Side-chain changes in a minibinder against a hydrogen peroxide-inducible genes activator

The target was the hydrogen peroxide-inducible genes activator from Rosistilla, modeled with this sequence: MELDQLRNFLRVAEFGNFTRAADAIGLSQPALSRSIARLEEELGQPVFERQPRLIALTDAGHILHDRARQILALVDDVHREITDDGETGTIRLAGIPTIVPYFLPPLLREFGQACPEATVRVQEDTTEVLLKQLADGETDLAILARPLEAKHLEFEDLFEEELLLVMSPQHPLRDQSEIHLDDLDAMPFVLLGEAHCLTRNIVQFCQQKSMQPVSVERTSQLASVQELVTLGHGISLIPAMARALDASDRRIYRSLAGNQPTRQIVMAWNPYRFQSKLVLRFQECLRSFVQNHPPAAEQRED

Its site combined hydrophobic side chains, exposed loop backbone and several charged residues. The starting design was a 76-residue minibinder: EIIRKKVTKEEFKELYKEYDIIAVQAYRKDGEKYIAYIFRSKENPNLILIVDADPSQSKEFFKIFIKHYIEYLNQY

Predicted structure:
């Protein structure tokens, strides 16, 4: 079994097409096919299904896919460990979109002062994607929120973050001294999520029922949620760190009384991968940063 | 395709397994305030389900909705 055979296998699985994979590798399609055939012969069973138009992994192919990624990651770790000077190199950092724009900038400023020769690459994506990238060794460290399900990753709690009620300055609840979660029933709600456009049929339904339709019923950005709330489309709940960057008087933020909703922020990494000295220094910087800048469990304005 | 129906509390909980919530809208009927929960099927994005909560269901449906929405925020 050759490392190049594993690389070739992963490229075919990625492209779902032998011709495209061969082009990407710089091999002829027949050479790539022979590489896969030799690998399958050694394993004693196929790793790809023989189907028209689509390449699919067999059960053995799924096992190999997971293990080949781990094997090749360990090979890469040898080179990284030998060259690790603790001062130069790249940290592949990631986080979810409701954390990265608000939490990372001041943290990265502090880290850059401590480690000026390091490069930090930042990626934003969903929790599901980032958990997979950590498992595959494509990301070194991620900042996420619980709940999390991953058998081969480590999670360390950083801080608990309040979810704040956001409403327009004209909202009926604006002057209420205490607002409880149960006070929010029967109110229109602006939702965070993948951006979706309302279909014409849904818009017509809302108009026929004297509802106020939103042309975007979910948005992928907290800034858009904040603006839709200002425009009177509804209330929402957003992470408290998003308030810290909102300098406008166009919205009212309130802590909920009683059973306050929160989320637990964590850092996540793959303990079965090489952890560079820079990654370890970044983790310590992050722990120190959290200690020195406790989340605004800001005064509850009850 | 748009389907509109009334559901029980238990049925409303089960919708989150196969549907994503995409809108929460208020409307009035006969002087009373109602909420429409608008869902899109995970498997068929062209299938929209509209679930009306009348005043007697409002608090229970809201508790189910807000729990799922808070959990969803943690993915983003």
């Amino acid at each position: 079994m050759e490392l190049d055979q594993l690389r070739n296998f992963l490229r075919v699985a990625e492209f779902g097409n032998f011709t495209r994979a061969a082009d990407a590798i710089g091999l002829s399609q027949p050479a790539l096919s022979r590489s896969i055939a030799r690998l399958e012969e050694e394993l004693g069973q196929p790793v790809f299904e023989r189907q028209p138009r689509l390449i699919a992994l067999t059960d053995a192919g799924h096992i190999l896919h997971d293990r080949a990624r781990q094997i090749l990651a360990l090979v890469d770790d040898v080179h990284r460990e030998i060259t690790d000077d603790g001062e130069t190199g790249t940290i592949r950092l990631a986080g979810i979109p409701t954390i990265v724009p608000y939490f990372l900038p001041p943290l990265l400023r502090e880290f850059g002062q401590a480690c000026p020769e390091a490069t930090v690459r930042v990626q934003e994506d969903t929790t599901e994607v980032l958990l997979k990238q950590l498992a595959d060794g494509e990301t070194d460290l991620a900042i996420l929120a619980r709940p999390l399900e991953a058998k081969h990753l480590e999670f360390e709690d950083l801080f608990e973050e309040e979810l704040l009620l956001v409403m327009s300055p004209q909202h009926p609840l604006r002057d209420q001294s205490e607002i409880h979660l149960d006070d929010l029933d029967a109110m229109p709600f602006v939702l965070l999520g993948e951006a979706h456009c309302l279909t014409r049929n849904i818009v017509q339904f809302c108009q026929q029922k004297s509802m106020q339709p939103v042309s975007v019923e979910r948005t992928s950005q907290l800034a858009s949620v904040q603006e839709l709330v200002t425009l009177g489309h509804g209330i929402s709940l957003i992470p408290a760190m998003a308030r810290a960057l909102d300098a406008s008087d166009r919205r009212i933020y309130r802590s909920l009384a009683g059973n306050q909703p929160t989320r637990q922020i964590v850092m996540a990494w793959n303990p079965y991968r090489f952890q560079s000295k820079l990654v370890l220094r970044f983790q310590e910087c992050l722990r120190s940063f959290v200690q020195n800048h406790p989340p605004a469990a800001e005064q509850r304005e009850d | 395709e748009i389907i509109r129906k009334k559901v029980t509390k238990e049925e409303f909980k089960e919708l989150y397994k196969e549907y994503d919530i995409i809108a929460v809208q208020a409307y009035r009927k006969d002087g009373e305030k109602y909420i429409a929960y608008i869902f899109r099927s995970k498997e068929n994005p062209n299938l929209i389900l509209i679930v009306d909560a009348d005043p007697s269901q409002s608090k229970e449906f809201f508790k189910i909705f807000i729990k799922h929405y808070i959990e969803y925020l943690n993915q983003y």

The binder's second strand paired with the backbone of target Phe189, while its second helix lay across target Leu163, Leu181, Phe189, Leu191 and Leu237. Each variant was made from the incumbent, the best design so far, and compared with it. All structures and binding outcomes were predictions, without experimental support.

In the I50V and K59R variant, predicted binding was about as strong as in the incumbent, which was retained. The smaller valine still rested against target Phe205. On the second helix, Arg59 formed salt bridges with target Asp182 and Asp185, which lysine had only grazed. Binder Tyr72 meanwhile lost target Arg218, possibly offsetting any gain.

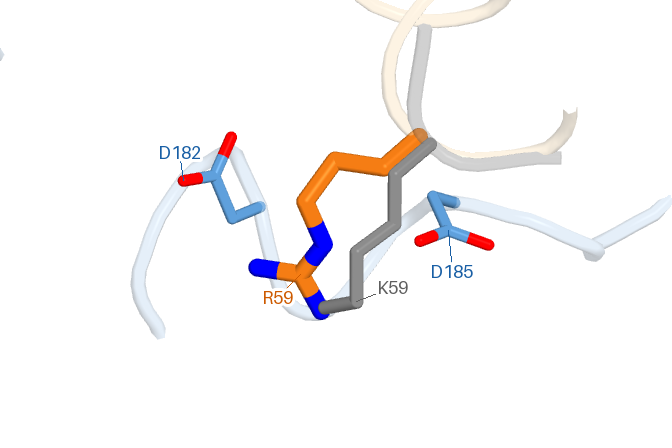
K59R is shown beside target Asp182 and Asp185, with the old side chain gray, the new one orange and target residues blue. Dashes in these pictures mark polar contacts in a single prediction; the discussion ignores those that don't recur across predictions.

With Q25S, A26W and R40Y, recognition of the target was expected to continue largely unaltered, and the changes were not kept. On the second strand, Ser25 and Trp26 hydrogen-bonded to the backbone of target Gln212. In exchange, position 25 left target Met211 and position 40 lost its hydrogen bond to target His196.

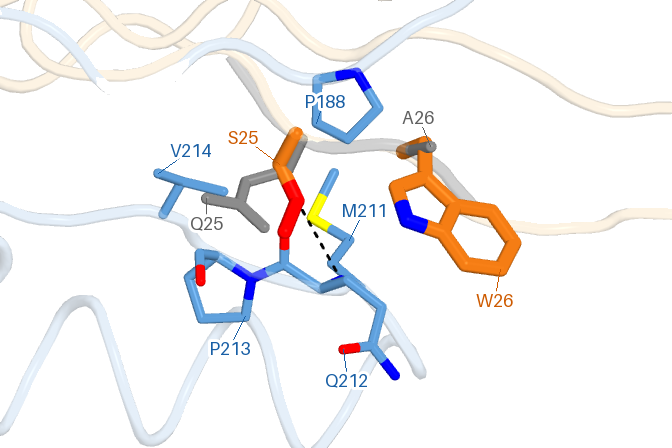
A26W and Q25S are shown with target Pro188, Met211 and Gln212.

When I2V, I22P and F65D were modeled, the complex was greatly destabilized, and the variant was dropped. The binder could not be placed reliably. Previously, its Ile2 had met target Asn201 and Ile202, its Ile22 target Arg218, and its Phe65 target Phe189 and Leu191. Proline in a strand and a charge against hydrophobic residues were both plausible causes.

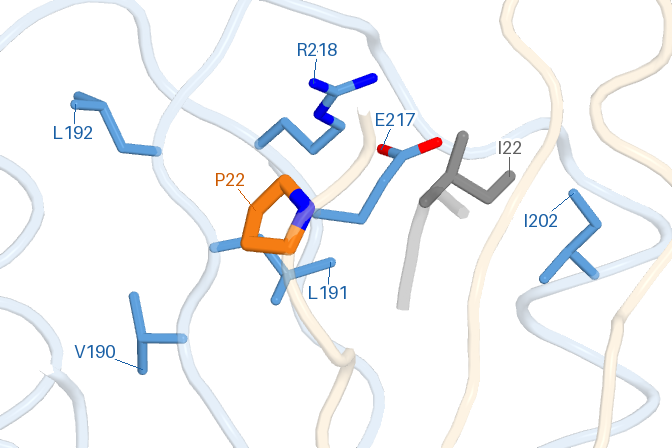
I22P is overlaid on the incumbent's pose near target Leu191 and Arg218.

The F65W, Y69F and I70V substitutions reduced predicted affinity and were discarded. Within the second helix, Trp65 kept the same partners, but Phe69 lacked the hydroxyl that had bonded to the backbone of target Leu192, and the shorter Val70 no longer reached target Leu237. Either loss may have mattered.

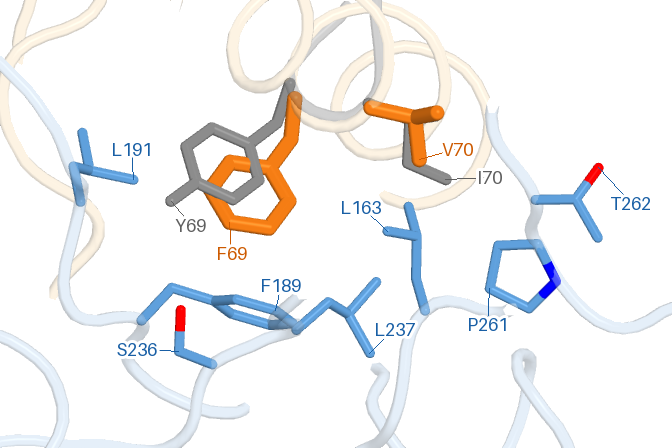
Y69F and I70V are shown among target Leu163, Phe189, Leu191 and Leu237.

Following A23K, R40Y and Y76W, the design was predicted to bind far more weakly, and the incumbent stood. No dependable arrangement emerged. Binder Ala23 had sat just beside target Leu191, while the terminal Tyr76 had nestled against target Thr126, Gly193 and Glu194. Since R40Y had appeared in a neutral variant, suspicion fell on the added charge at 23 or the larger ring at 76.

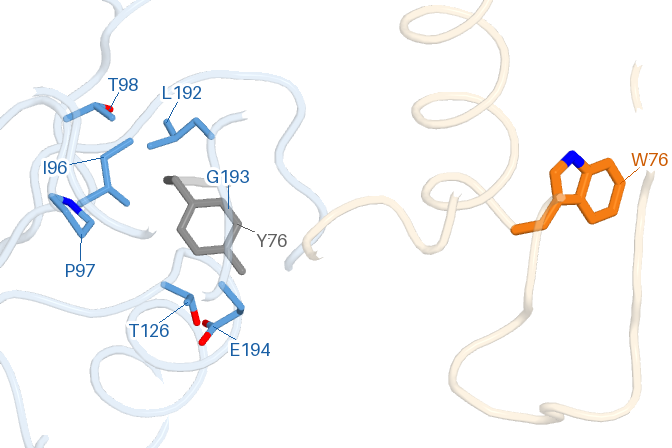
Y76W is overlaid on the incumbent's pose near target Thr98, Thr126 and Glu194.

In the Q25F, R40G and Y72F variant, computed binding roughly matched the incumbent's, so nothing was carried forward. Binder position 25 traded target Met211 for Val214, and Gly40 scarcely reached target His196. Phe72 stayed against target Gly193 but gave up hydrogen bonds to target Glu194 and Arg218, suggesting that they were dispensable.

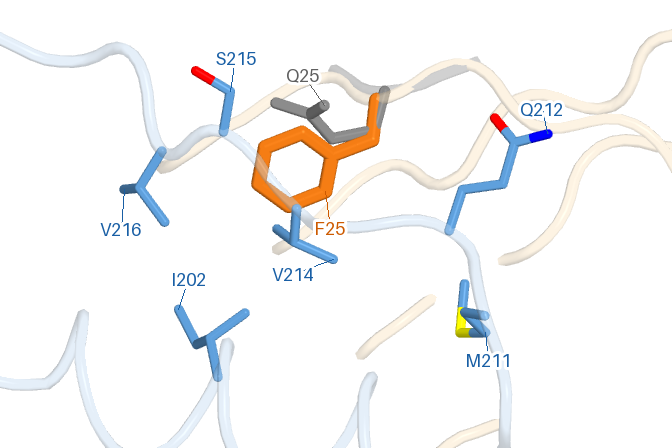
Q25F is shown with target Met211 and Val214.

With I35L and Y76R, recognition was expected to stay much the same, and neither change was adopted. On the third strand, Leu35 covered target Ala186 and Met187 as isoleucine had. Arg76 formed a salt bridge with target Glu194 and preserved the backbone hydrogen bonds to target Thr98, which may explain why so different a side chain was tolerated.

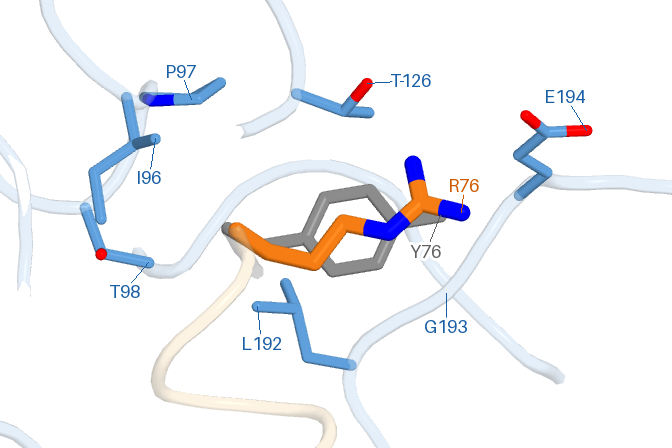
Y76R is shown with target Thr98, Thr126 and Glu194.

When I22R, S58Y and K63Y were modeled, the complex was severely destabilized, and the changes were rejected. Binder Arg22 brought a positive charge close to target Arg218, where isoleucine had packed, making repulsion a likely contributor. Tyr58 lost serine's hydrogen bond to target Asp185. New contacts from Tyr63 to target Leu181 and Asp182 did not compensate.

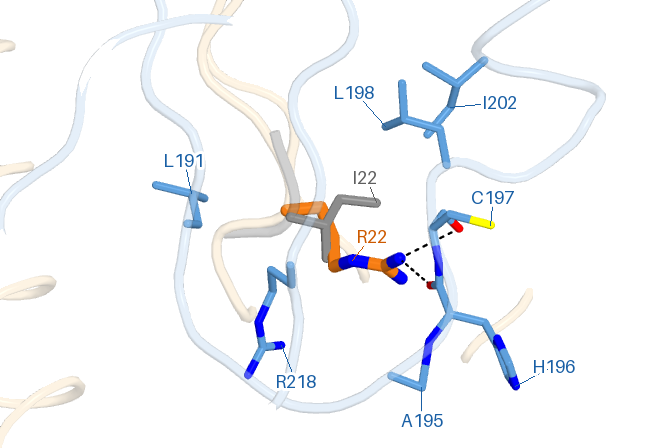
I22R is shown near target Leu191, His196 and Arg218.

The I21Y and I66N substitutions sharply reduced predicted affinity and were set aside. The variant's position on the target was uncertain. In the incumbent, Ile21 had touched target Leu191, and Ile66 had sat among target Leu181, Phe189 and Leu237. A polar amide would probably suit that hydrophobic patch poorly, although the bulkier Tyr21 could also have interfered.

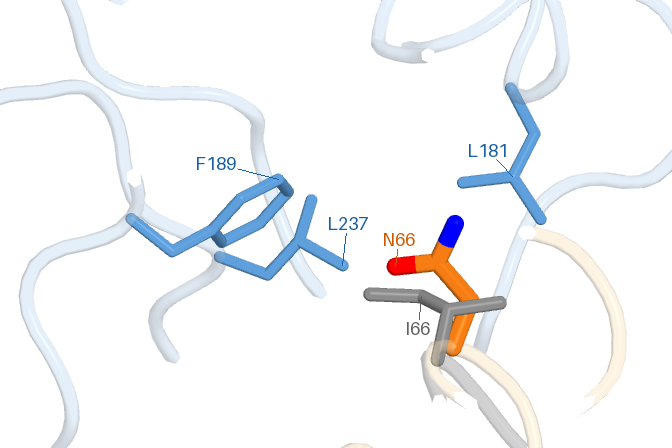
I66N is overlaid on the incumbent's pose among target Leu181, Phe189 and Leu237.

Following S58F and L73M, the design was predicted to bind more strongly and became the incumbent. Both changes lay on the second helix. Phe58 replaced a hydrogen bond to target Asp185 with packing against target Ala186, while the flexible Met73 kept leucine's partners, target Leu163 and Leu192. Binder Phe62 also reached target Phe189. A better hydrophobic fit seemed likely, though neither change was tested alone.

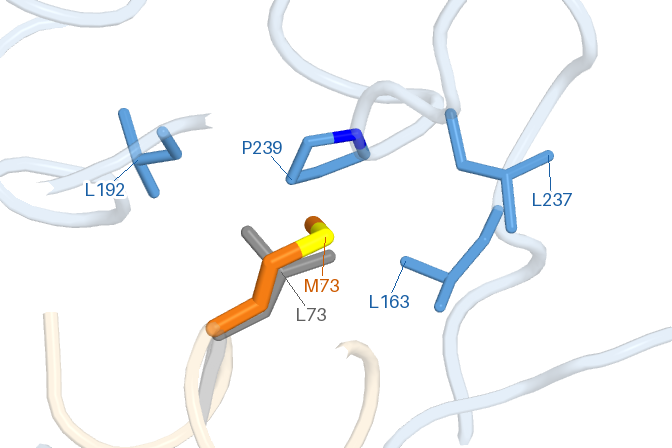
L73M is shown with target Leu163, Leu192 and Leu237.

In the R40I and Y69L variant, predicted binding was far weaker than in the new incumbent, which remained. Ile40 exchanged a salt bridge with target Glu194 for contact with target His196. Leu69 still met target Phe189 and Leu191 but lost both packing and hydrogen bonding to target Leu192. As with Y69F, this pointed to a role for the tyrosine hydroxyl.

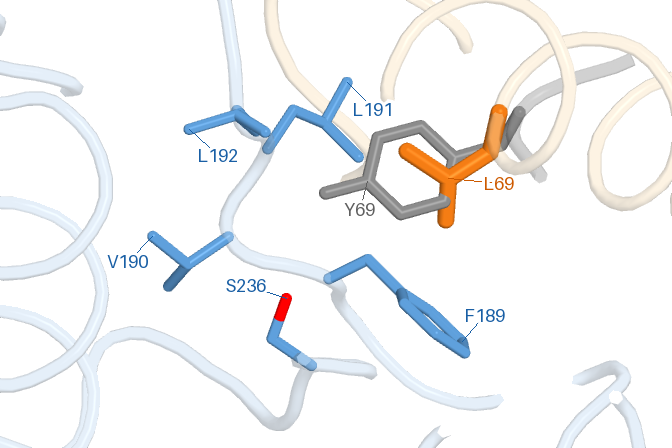
Y69L is shown with target Phe189, Leu191 and Leu192.

With A23L, R40A and I50K, recognition was expected to deteriorate greatly, and the variant was abandoned. Leu23 gained little contact, and Ala40 lost the salt bridge to target Glu194. On the fourth strand, Lys50 still lay against target Phe205 but approached the like charge of target Lys209. Repulsion may have shifted the sheet, since binder Gln25 and Tyr27 both left target Met211.

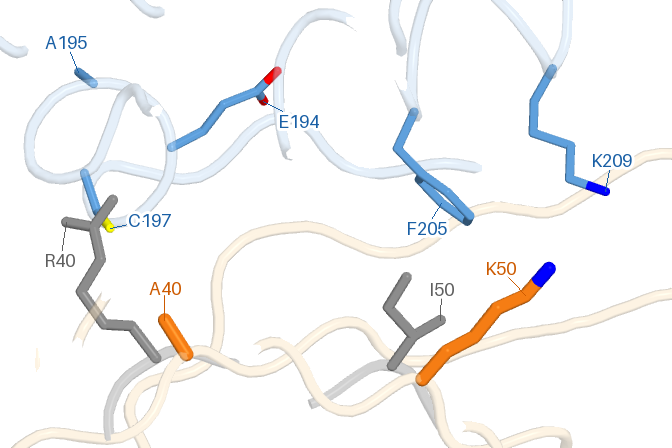
R40A and I50K are shown with target Glu194, Phe205 and Lys209.

The I21V, Y27F and F58A substitutions lowered computed affinity and were not kept. Val21 maintained contact with target Leu191, but Phe27 lost target Met211, and Ala58 no longer covered target Ala186. The loss of packing at those two places was a reasonable explanation.

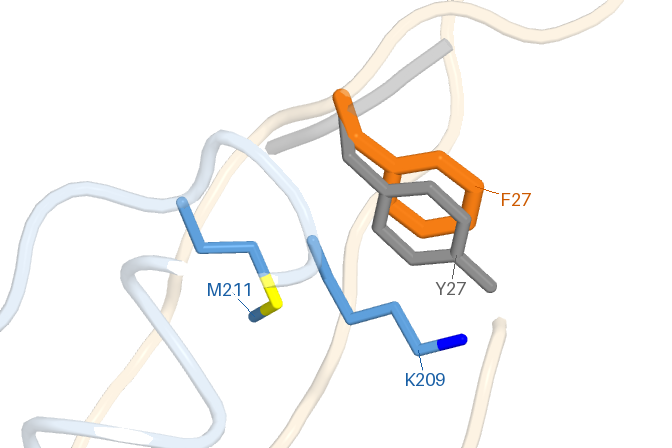
Y27F is shown near target Lys209 and Met211.

Following A23S, I35M and R40Q, the design was predicted to bind more strongly and replaced the incumbent. On the third strand, Met35 reached target Ala186 and Met187, whereas the incumbent's isoleucine had met only Ala186. Ser23, like alanine, merely brushed target Leu191, and Gln40 surrendered the salt bridge to target Glu194 without finding a lasting partner. Methionine's reach may have helped, but the contacts did not fully explain the gain.

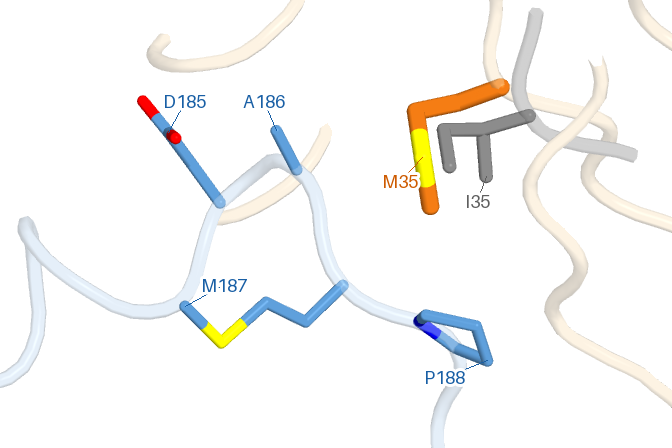
I35M is shown with target Ala186 and Met187.

When F62Y, I70P and Y76N were modeled, the complex was greatly destabilized, and the incumbent stayed. No trustworthy pose was obtained. Binder Phe62 had lain against target Leu181, Leu184 and Asp185, Ile70 against target Leu163 and Leu237, and Tyr76 against target Leu192 and Ser220. Proline probably disrupted the second helix, though added polarity at the other positions may have contributed.

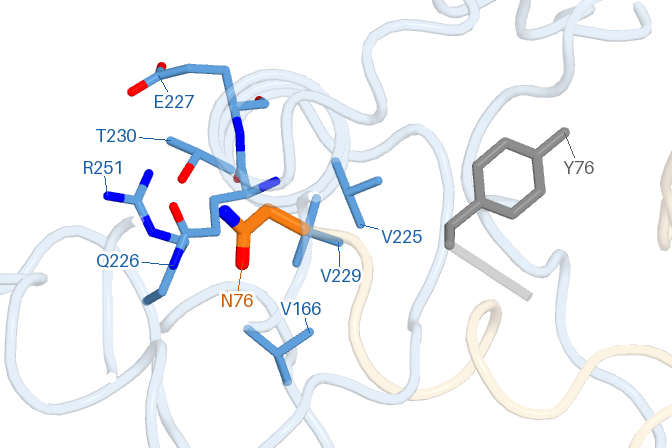
Y76N is overlaid on the incumbent's pose, with target Val225, Gln226 and Glu227 drawn.

In the Q40R, N74K and Q75E variant, predicted binding was weaker than in the incumbent, and the changes were discarded. Arg40 touched target His196 without recovering its salt bridge. At the helix end, Lys74 lay against the positive target Arg263, and Glu75 approached the negative target Glu128. These like charges may have outweighed the new hydrogen bonds, and binder Met73 also lost target Leu163.

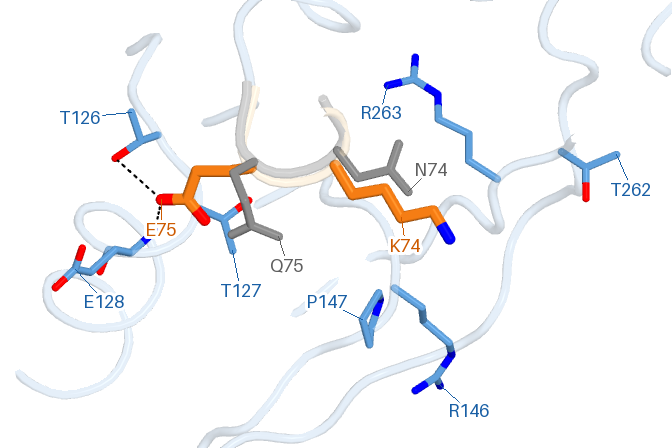
N74K and Q75E are shown with target Thr127, Glu128 and Arg263.

The best design therefore carried A23S, I35M, R40Q, S58F and L73M. Its interface was predicted with confidence and was far better than that of the start. Its sequence was: EIIRKKVTKEEFKELYKEYDIISVQAYRKDGEKYMAYIFQSKENPNLILIVDADPSQFKEFFKIFIKHYIEYMNQY

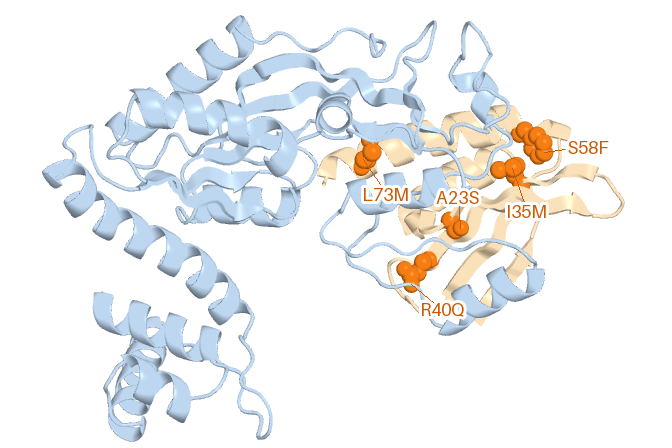
The final complex is shown with the target pale blue, the binder pale orange and the side chains that differ from the start as orange spheres.

Because changes came in groups, preferences at single positions remained inferences. The predictions favored a hydrophobic face on the binder's second helix, with Phe62, Phe65, Ile66, Ile70 and Met73 covering target Phe189 and the surrounding leucines. They also favored phenylalanine at 58 and methionine at 35 over target Ala186, and tyrosine at 69 to bond with the backbone of target Leu192. Backbone hydrogen bonds joined binder Val24, Gln75 and Tyr76 to target Phe189, Thr127 and Thr98, respectively, while binder Tyr27 and Ile50 covered target Met211 and Phe205. Added salt bridges brought no evident benefit, and position 40 needed no target contact. The predictions argued against proline in the contacting strand or helix, polar or charged residues on the hydrophobic face, and like charges near target Glu128, Lys209, Arg218 or Arg263.